# Changes to a minibinder against a Priestia DUF6985 protein

The target was a DUF6985 domain-containing protein from Priestia.

Target sequence: MNQTLRVHHPLFGSLLYDSAWVGEKQVTFFGQKQQVLLTIDGDKEKPFQKRQEEAFQAFWLQGELLLKRTEKALFDYYQQVRDEYRTQVEKDVVDLLVPNVKKRKDIGFLVECIQIFVPEAPHDTRELGLFFECTWEEEHMLAVKFRNEQISAIGLQEDLF

Starting binder sequence: MDESLIEEVEELEEEIEELKPEIRRKRYQIRALLLQARKESSIDKDGGRQFPKLRKEMRRLRIRLQLLRRKLERVLREME

Here is the predicted structure of the unmutated complex.
């Protein structure tokens, strides 16, 4: 391919095709405005699925609320996995990468939202993923999976999407 | 089975395998800066400029890897 495809979508905004449709959005996460990539799965010559449009629209209408719920869910998830991760890192960095934090807001220093992912919809379900870089999981991205605007799973990005 | 699809799978698999060690190398570079900063109670001026750049590059590589894996899955489904 000697030229990158560009389209403008009324809902997704400006998109460039690079193995998937890639755009940008701004979210507020742990009180910080962050630029994230919006990635819409699919082939460059096929139309967007209506289910993908519906999934993003439904998510985006409730975006601030769903991101707030994600903050809580990530804190709870971290409490569940922290001790195992602490056994996996070197002692001189464990308190830097996998600290014992007591407050939800302090998790915000450990995680960064980097991607909104809209998969191809397999059925009558709206699916969407939020992907994160986190200090305690150095090999993989962390994912929060939404199904019909409810958090359905949190775990490694490769396991969920 | 279409030979052009087979070639595309092989190209995607090769690119995916090339990204993995690059991501691993960036991860170790970031950790090395953090370890040095902890031992010296500071990060020097050059490390302070390198750290945000390394994190941004790591993010780009991770997202690229995820997108390539999704594309590979789509191509494999097409071959069914």
């Amino acid at each position: 391919m000697n030229q990158t495809l560009r389209v403008h979508h009324p809902l997704f905004g400006s998109l460039l095709y690079d193995s998937a449709w890639v755009g940008e959005k701004q979210v507020t996460f742990f009180g910080q405005k962050q630029q994230v990539l919006l990635t819409i799965d699919g082939d460059k010559e096929k139309p967007f699925q209506k289910r993908q449009e519906e999934a993003f629209q439904a998510f985006w209408l409730q975006g601030e609320l769903l991101l707030k719920r994600t903050e809580k869910a990530l804190f709870d998830y971290y409490q569940q996995v922290r001790d195992e991760y602490r056994t996996q890192v070197e002692k001189d960095v464990v308190d830097l990468l996998v600290p014992n934090v007591k407050k939800r807001k302090d998790i915000g220093f450990l995680v960064e939202c980097i991607q909104i992912f809209v998969p191809e919809a397999p059925h009558d379900t709206r699916e969407l993923g939020l992907f994160f870089e986190c200090t305690w999981e150095e090999e993989h991205m962390l994912a929060v999976k939404f199904r019909n605007e409810q958090i359905s799973a949190i775990g490694l990005q490769e396991d969920l999407f | 089975m279409d030979e052009s699809l087979i070639e595309e799978v092989e190209e995607l698999e090769e690119e995916i395998e090339e990204l993995k060690p690059e991501i691993r190398r960036k991860r170790y570079q970031i950790r090395a800066l953090l370890l040095q900063a902890r031992k010296e109670s500071s990060i020097d001026k050059d490390g302070g400029r390198q750290f945000p750049k390394l994190r941004k590059e790591m993010r780009r590589l991770r997202i690229r890897l995820q997108l390539l894996r999704r594309k590979l899955e789509r191509v494999l489904r097409e071959m069914e």

Every structure described here, like every gain, loss or lack of effect, was computed rather than measured.

## Round 1: R70→H

The change R70→H, in the binder's second helix, was predicted to leave binding about the same. Arginine had formed a salt bridge with target D41 and rested against F117. Histidine kept both neighbours, hydrogen-bonding to D41, and also reached target F161, which may have offset the lost bridge. The starting design remained the reference.

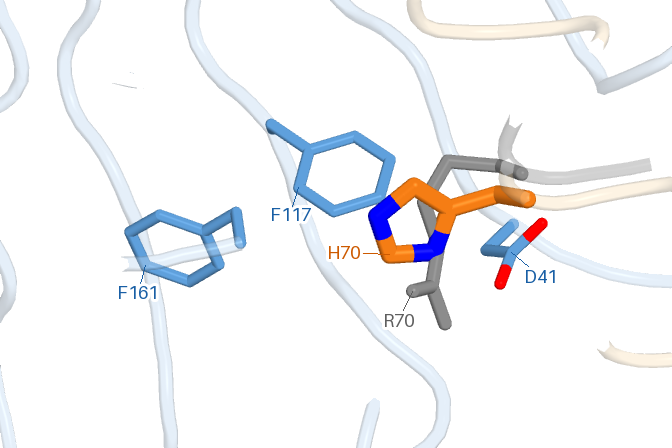
R70→H beside target D41, F117 and F161, with the old side chain gray, the new one orange and target residues blue. The close-ups each come from a single predicted structure, whose polar contacts are dashed; the text counts only contacts that most of the models share.

## Round 2: R74→W

One turn further along, R74→W was predicted to weaken binding greatly. Arginine had paired with target D41 and D43 and hydrogen-bonded to Y17 and the backbone of S19 and G42. The variant could not be placed reliably, but a bulky, neutral ring seemed ill suited to that polar network. The reference stood.

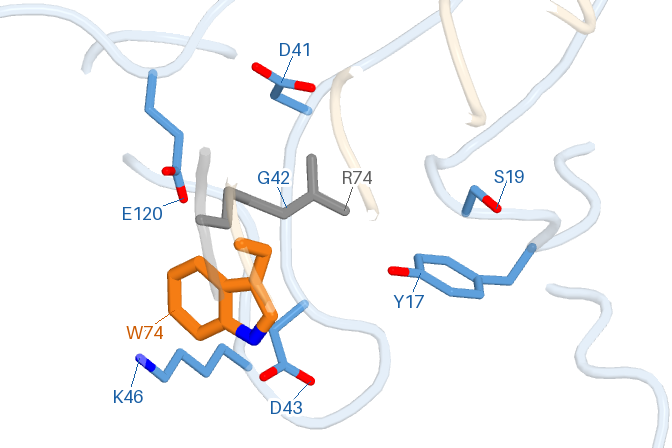
R74→W among target Y17, S19, D41, G42 and D43.

## Round 3: R69→P

R69→P, also in the second helix, was expected to enhance affinity. Proline gave up a salt bridge to target E158 and made no lasting contact itself. Elsewhere, binder I23, L34 and L35 gained contacts with target E139, L97 and E90, respectively, while binder I63 and R64 lost some. Proline usually strains a helix, and these shifts did not clearly explain the gain. The variant became the reference.

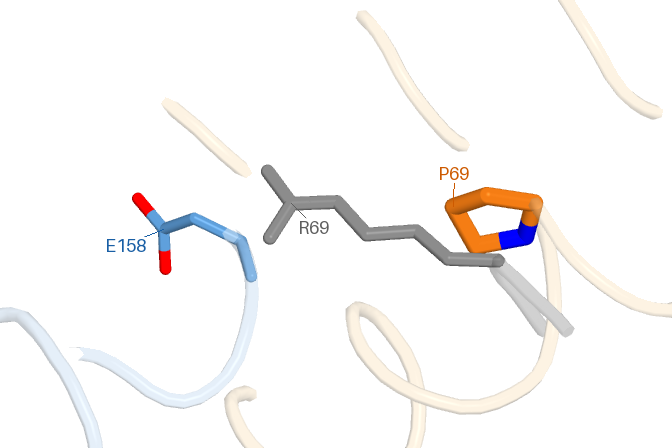
R69→P near target E158.

## Round 4: R62→Q + R70→L

Together, R62→Q + R70→L were predicted to destabilize the complex severely, and were dropped. Glutamine lost the salt bridge to target E133 and hydrogen bonds to the backbone of E138 and E139. Leucine still lay against target D41 and F117 but could not pair with the acid. The binder also shifted position, and neither change could be blamed alone.

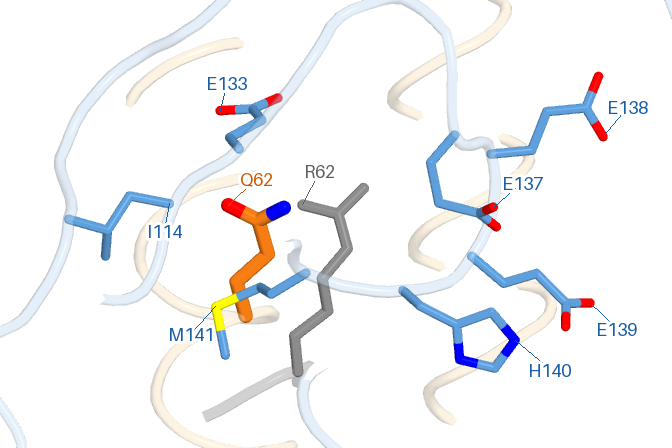
R62→Q with target E133, E138, E139 and M141.

## Round 5: R55→A + K71→N

The second-helix pair R55→A + K71→N was expected to reduce affinity sharply. Alanine removed a salt bridge to target E112, whereas asparagine only grazed target S19, as lysine had. The lost bridge was the likelier cause, although it was not tested separately. Neither change was kept.

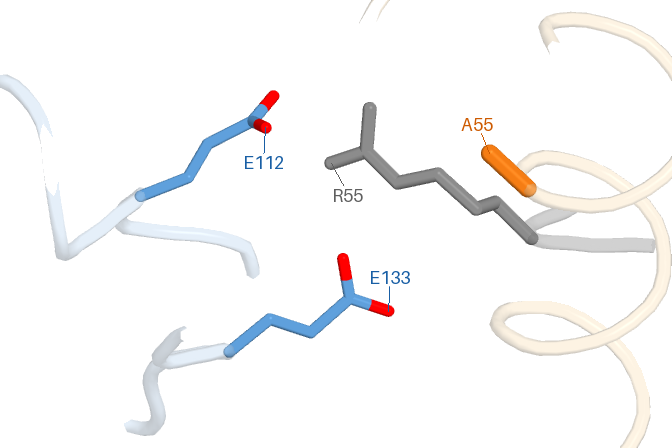
R55→A near target E112 and E133.

## Round 6: I23→M + R31→N

In the first helix, I23→M + R31→N were predicted to be very harmful. Isoleucine had touched target E139, and arginine had bridged target E90 and E138 while lying against L97. Both replacements merely brushed E138. Asparagine probably lacked the reach and charge to span the acids, though methionine may have shared the cost. The reference was retained.

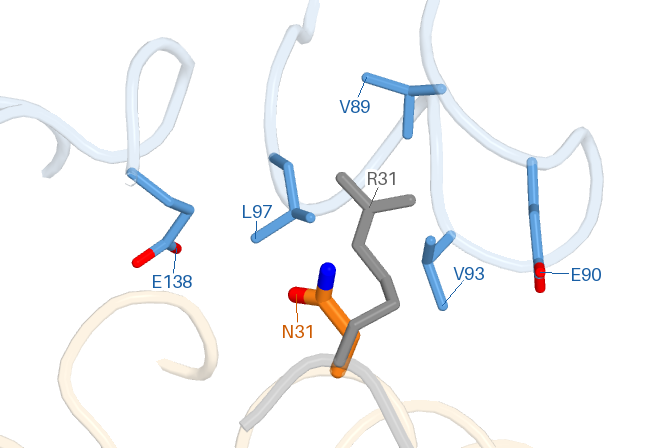
R31→N with target E90, L97 and E138.

## Round 7: R59→K + Q66→H

R59→K + Q66→H, in the second helix, were predicted to weaken binding and were set aside. Lysine kept the salt bridge to target E112 but lost that to E133, suggesting that arginine's broad tip mattered beyond its charge. Histidine preserved the hydrogen bond to target Q115 while exchanging contact with M141 for F117. Either change could have contributed.

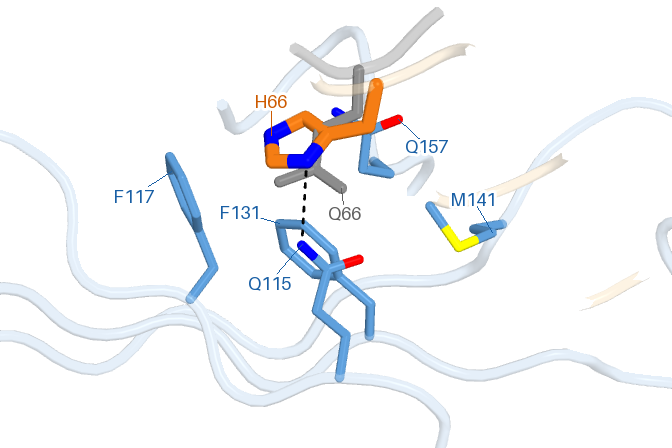
Q66→H among target Q115, F117, F131, M141 and Q157.

## Round 8: R74→N

On its own, R74→N was expected to reduce affinity greatly, so the reference stood. No dependable bound arrangement emerged. Asparagine can donate hydrogen bonds but is short and neutral. Taken with the tryptophan result, this suggested that the target loop from D41 to D43 favored a long, positive donor.

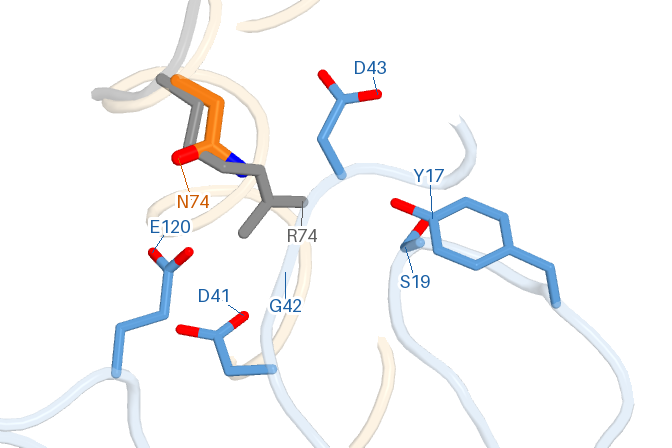
R74→N, overlaid on the earlier design's pose, with target Y17, S19, D41, G42 and D43.

## Round 9: R31→H

R31→H was predicted to destabilize the complex. Histidine kept target E90, L97 and E138 as partners, but hydrogen bonds replaced the salt bridges to the glutamates. Polar contact apparently could not stand in for a full positive charge, and the change was discarded.

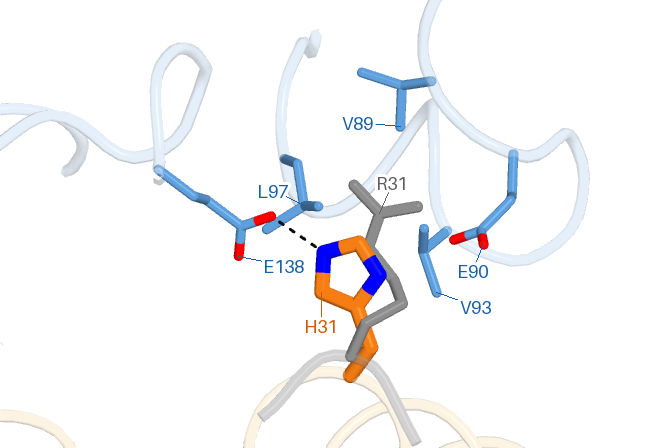
R31→H with target E90, L97 and E138.

## Round 10: R38→E + Q66→R

With one change in each helix, R38→E + Q66→R were predicted to weaken binding drastically. Binder R38 had hydrogen-bonded to the backbone of target D92, and binder Q66 to target Q115. The variant's placement was uncertain. Glutamate may have been repelled by D92, or arginine crowded near target F131 and M141. Neither was carried forward.

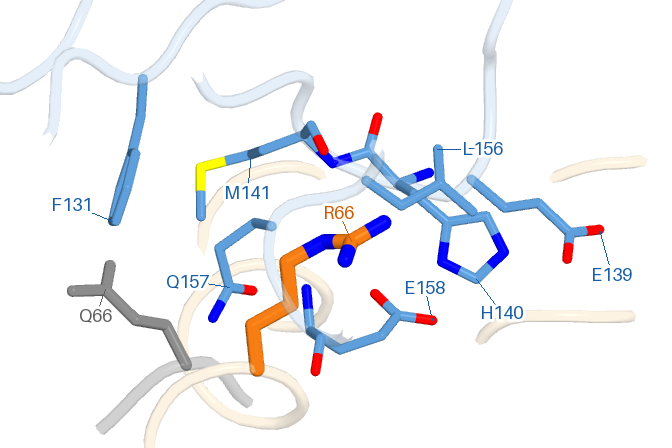
Q66→R, overlaid on the earlier design's pose, with target F131, M141 and Q157.

## Round 11: L34→V + R70→F

The combination L34→V + R70→F was predicted to be highly harmful and was rejected. It shortened a first-helix side chain that had met target L97 and removed the charge that had paired with target D41. Without a trustworthy model of the complex, the cause remained open.

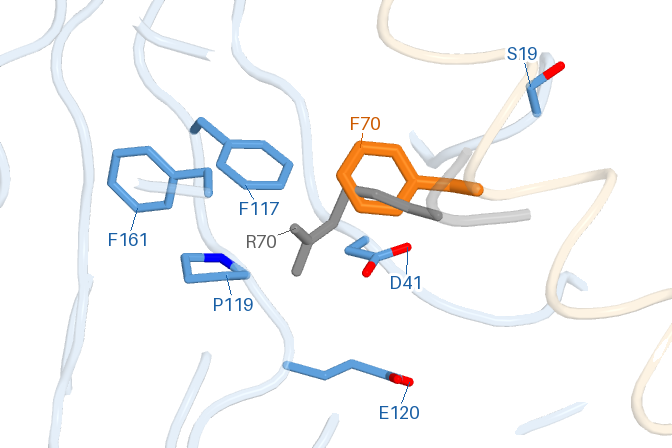
R70→F near target D41, F117 and F161.

## Round 12: R59→E + R70→F

R59→E + R70→F were expected to reduce affinity steeply, leaving the reference in place. Again the binder found no convincing position. Glutamate put a negative charge where arginine had bridged target E112 and E133, making repulsion plausible. However, phenylalanine at binder position 70 was shared with the previous round and could also have been responsible.

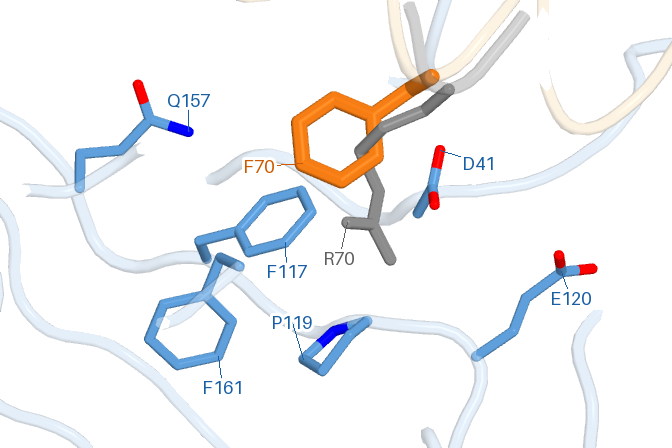
R70→F, overlaid on the earlier design's pose, with target D41, F117 and F161.

## Round 13: K71→W + R74→H

Late in the second helix, K71→W + R74→H were predicted to destabilize the complex greatly. Tryptophan settled against target Y17 and S19, where lysine had made only slight contact with S19. Histidine hydrogen-bonded to target D43 but lost arginine's links to Y17, S19, D41 and G42. The earlier single changes at binder R74 pointed to that loss as the main cost. The pair was dropped.

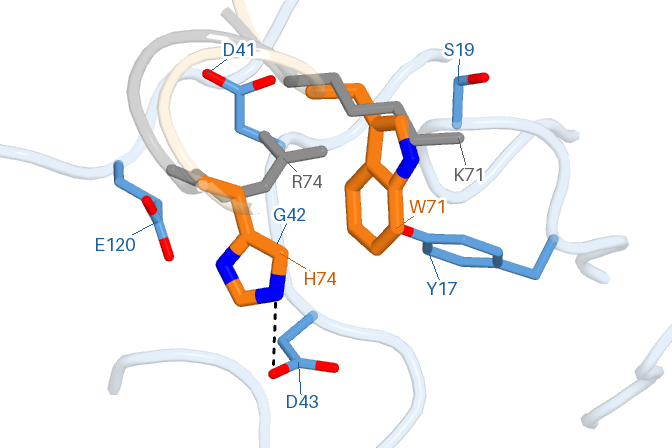
K71→W + R74→H among target Y17, S19, D41, G42 and D43.

## Round 14: R27→V + K71→E

R27→V + K71→E were predicted to strengthen binding. Valine, in the first helix, stayed against target E138 and E139 despite losing arginine's salt bridges to them. Glutamate turned a glancing contact with target S19 into a hydrogen bond. That bond may have helped, but neither change was isolated. Both joined R69→P in the new reference.

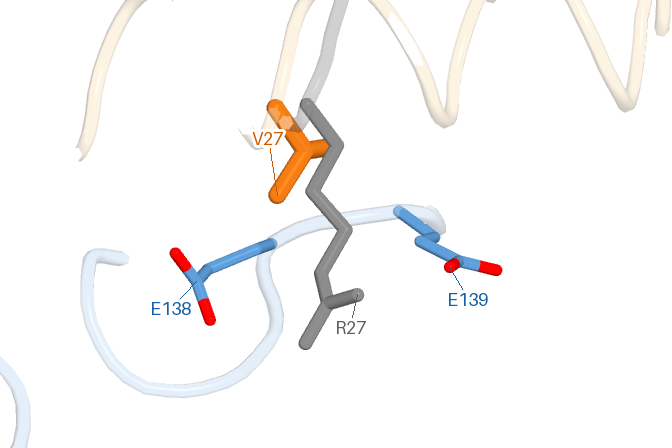
R27→V beside target E138 and E139.

## Round 15: R62→Q

Tried alone, R62→Q was predicted to be harmless but no improvement, and was not adopted. Glutamine lost the salt bridge to target E133 and the backbone bond to E138, yet kept the bond to E139 and contact with M141. This suggested that round 4's loss came from R70→L or the pairing, although the reference had since changed.

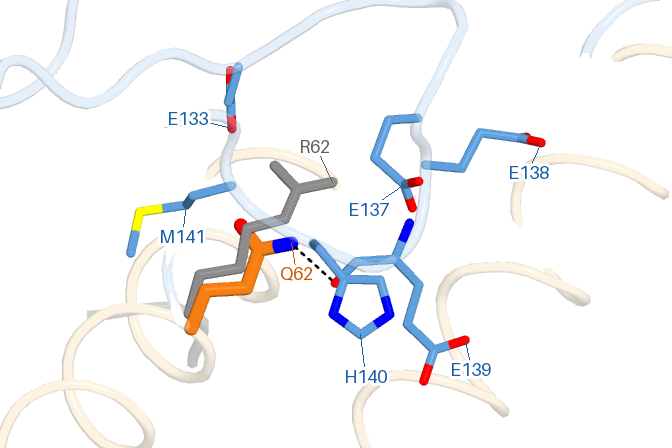
R62→Q beside target E133, E138, E139 and M141.

## Round 16: R24→M + R38→Q

The first-helix changes R24→M + R38→Q were expected to leave affinity essentially unchanged. Methionine lay against target E139 in place of a salt bridge, and glutamine only skimmed target D92, losing the backbone hydrogen bond. Neither arginine appeared essential, and the reference stayed as it was.

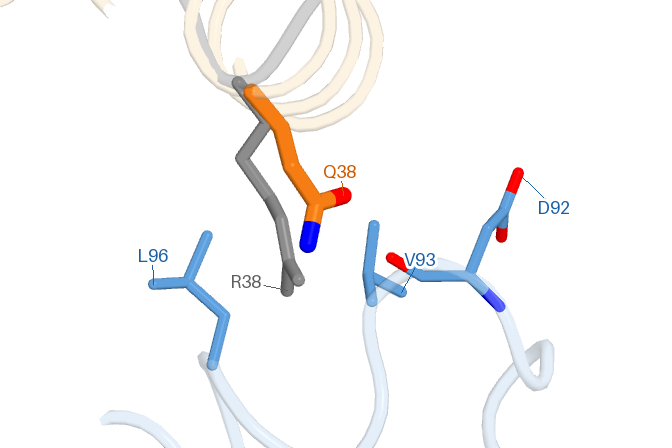
R38→Q near target D92, V93 and L96.

## The final design: R27→V + R69→P + K71→E

The best design was the round 14 reference, which had a confidently modelled interface and was predicted to bind more strongly than the start.

Final binder sequence: MDESLIEEVEELEEEIEELKPEIRRKVYQIRALLLQARKESSIDKDGGRQFPKLRKEMRRLRIRLQLLPRELERVLREME

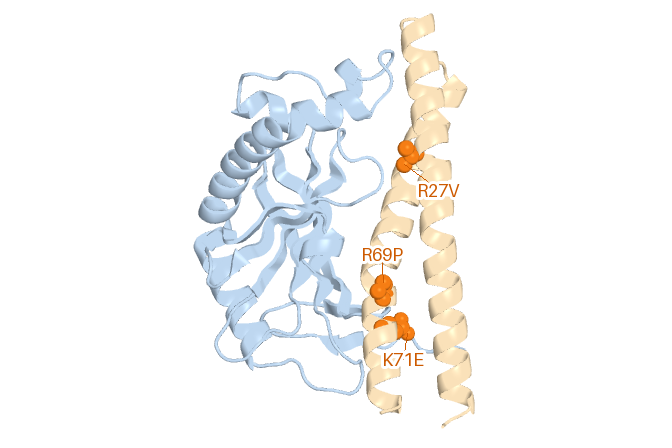
The whole final complex, with the target pale blue, the binder pale orange and side chains that differ from the start as orange spheres.

## What the predictions favored

The predictions favored long, positive side chains at particular places on this acidic surface. The clearest cases were binder R74, at the target's D41 to D43 loop, and binder R31, between target E90 and E138. Paired changes also supported binder R55 and R59 near target E112 and E133, and, less firmly, binder Q66 at target Q115. Binder position 70 accepted arginine or histidine, each able to bond to target D41 while touching F117.

Not every salt bridge was needed: binder positions 24, 27 and 62 tolerated neutral residues, as did 38. Proline was favored at 69, and glutamate at 71 in combination with valine at 27. The predictions argued against replacing binder R74 or R31 and, on the evidence of pairs alone, against acids at binder positions 38 and 59 or purely hydrophobic side chains at 70.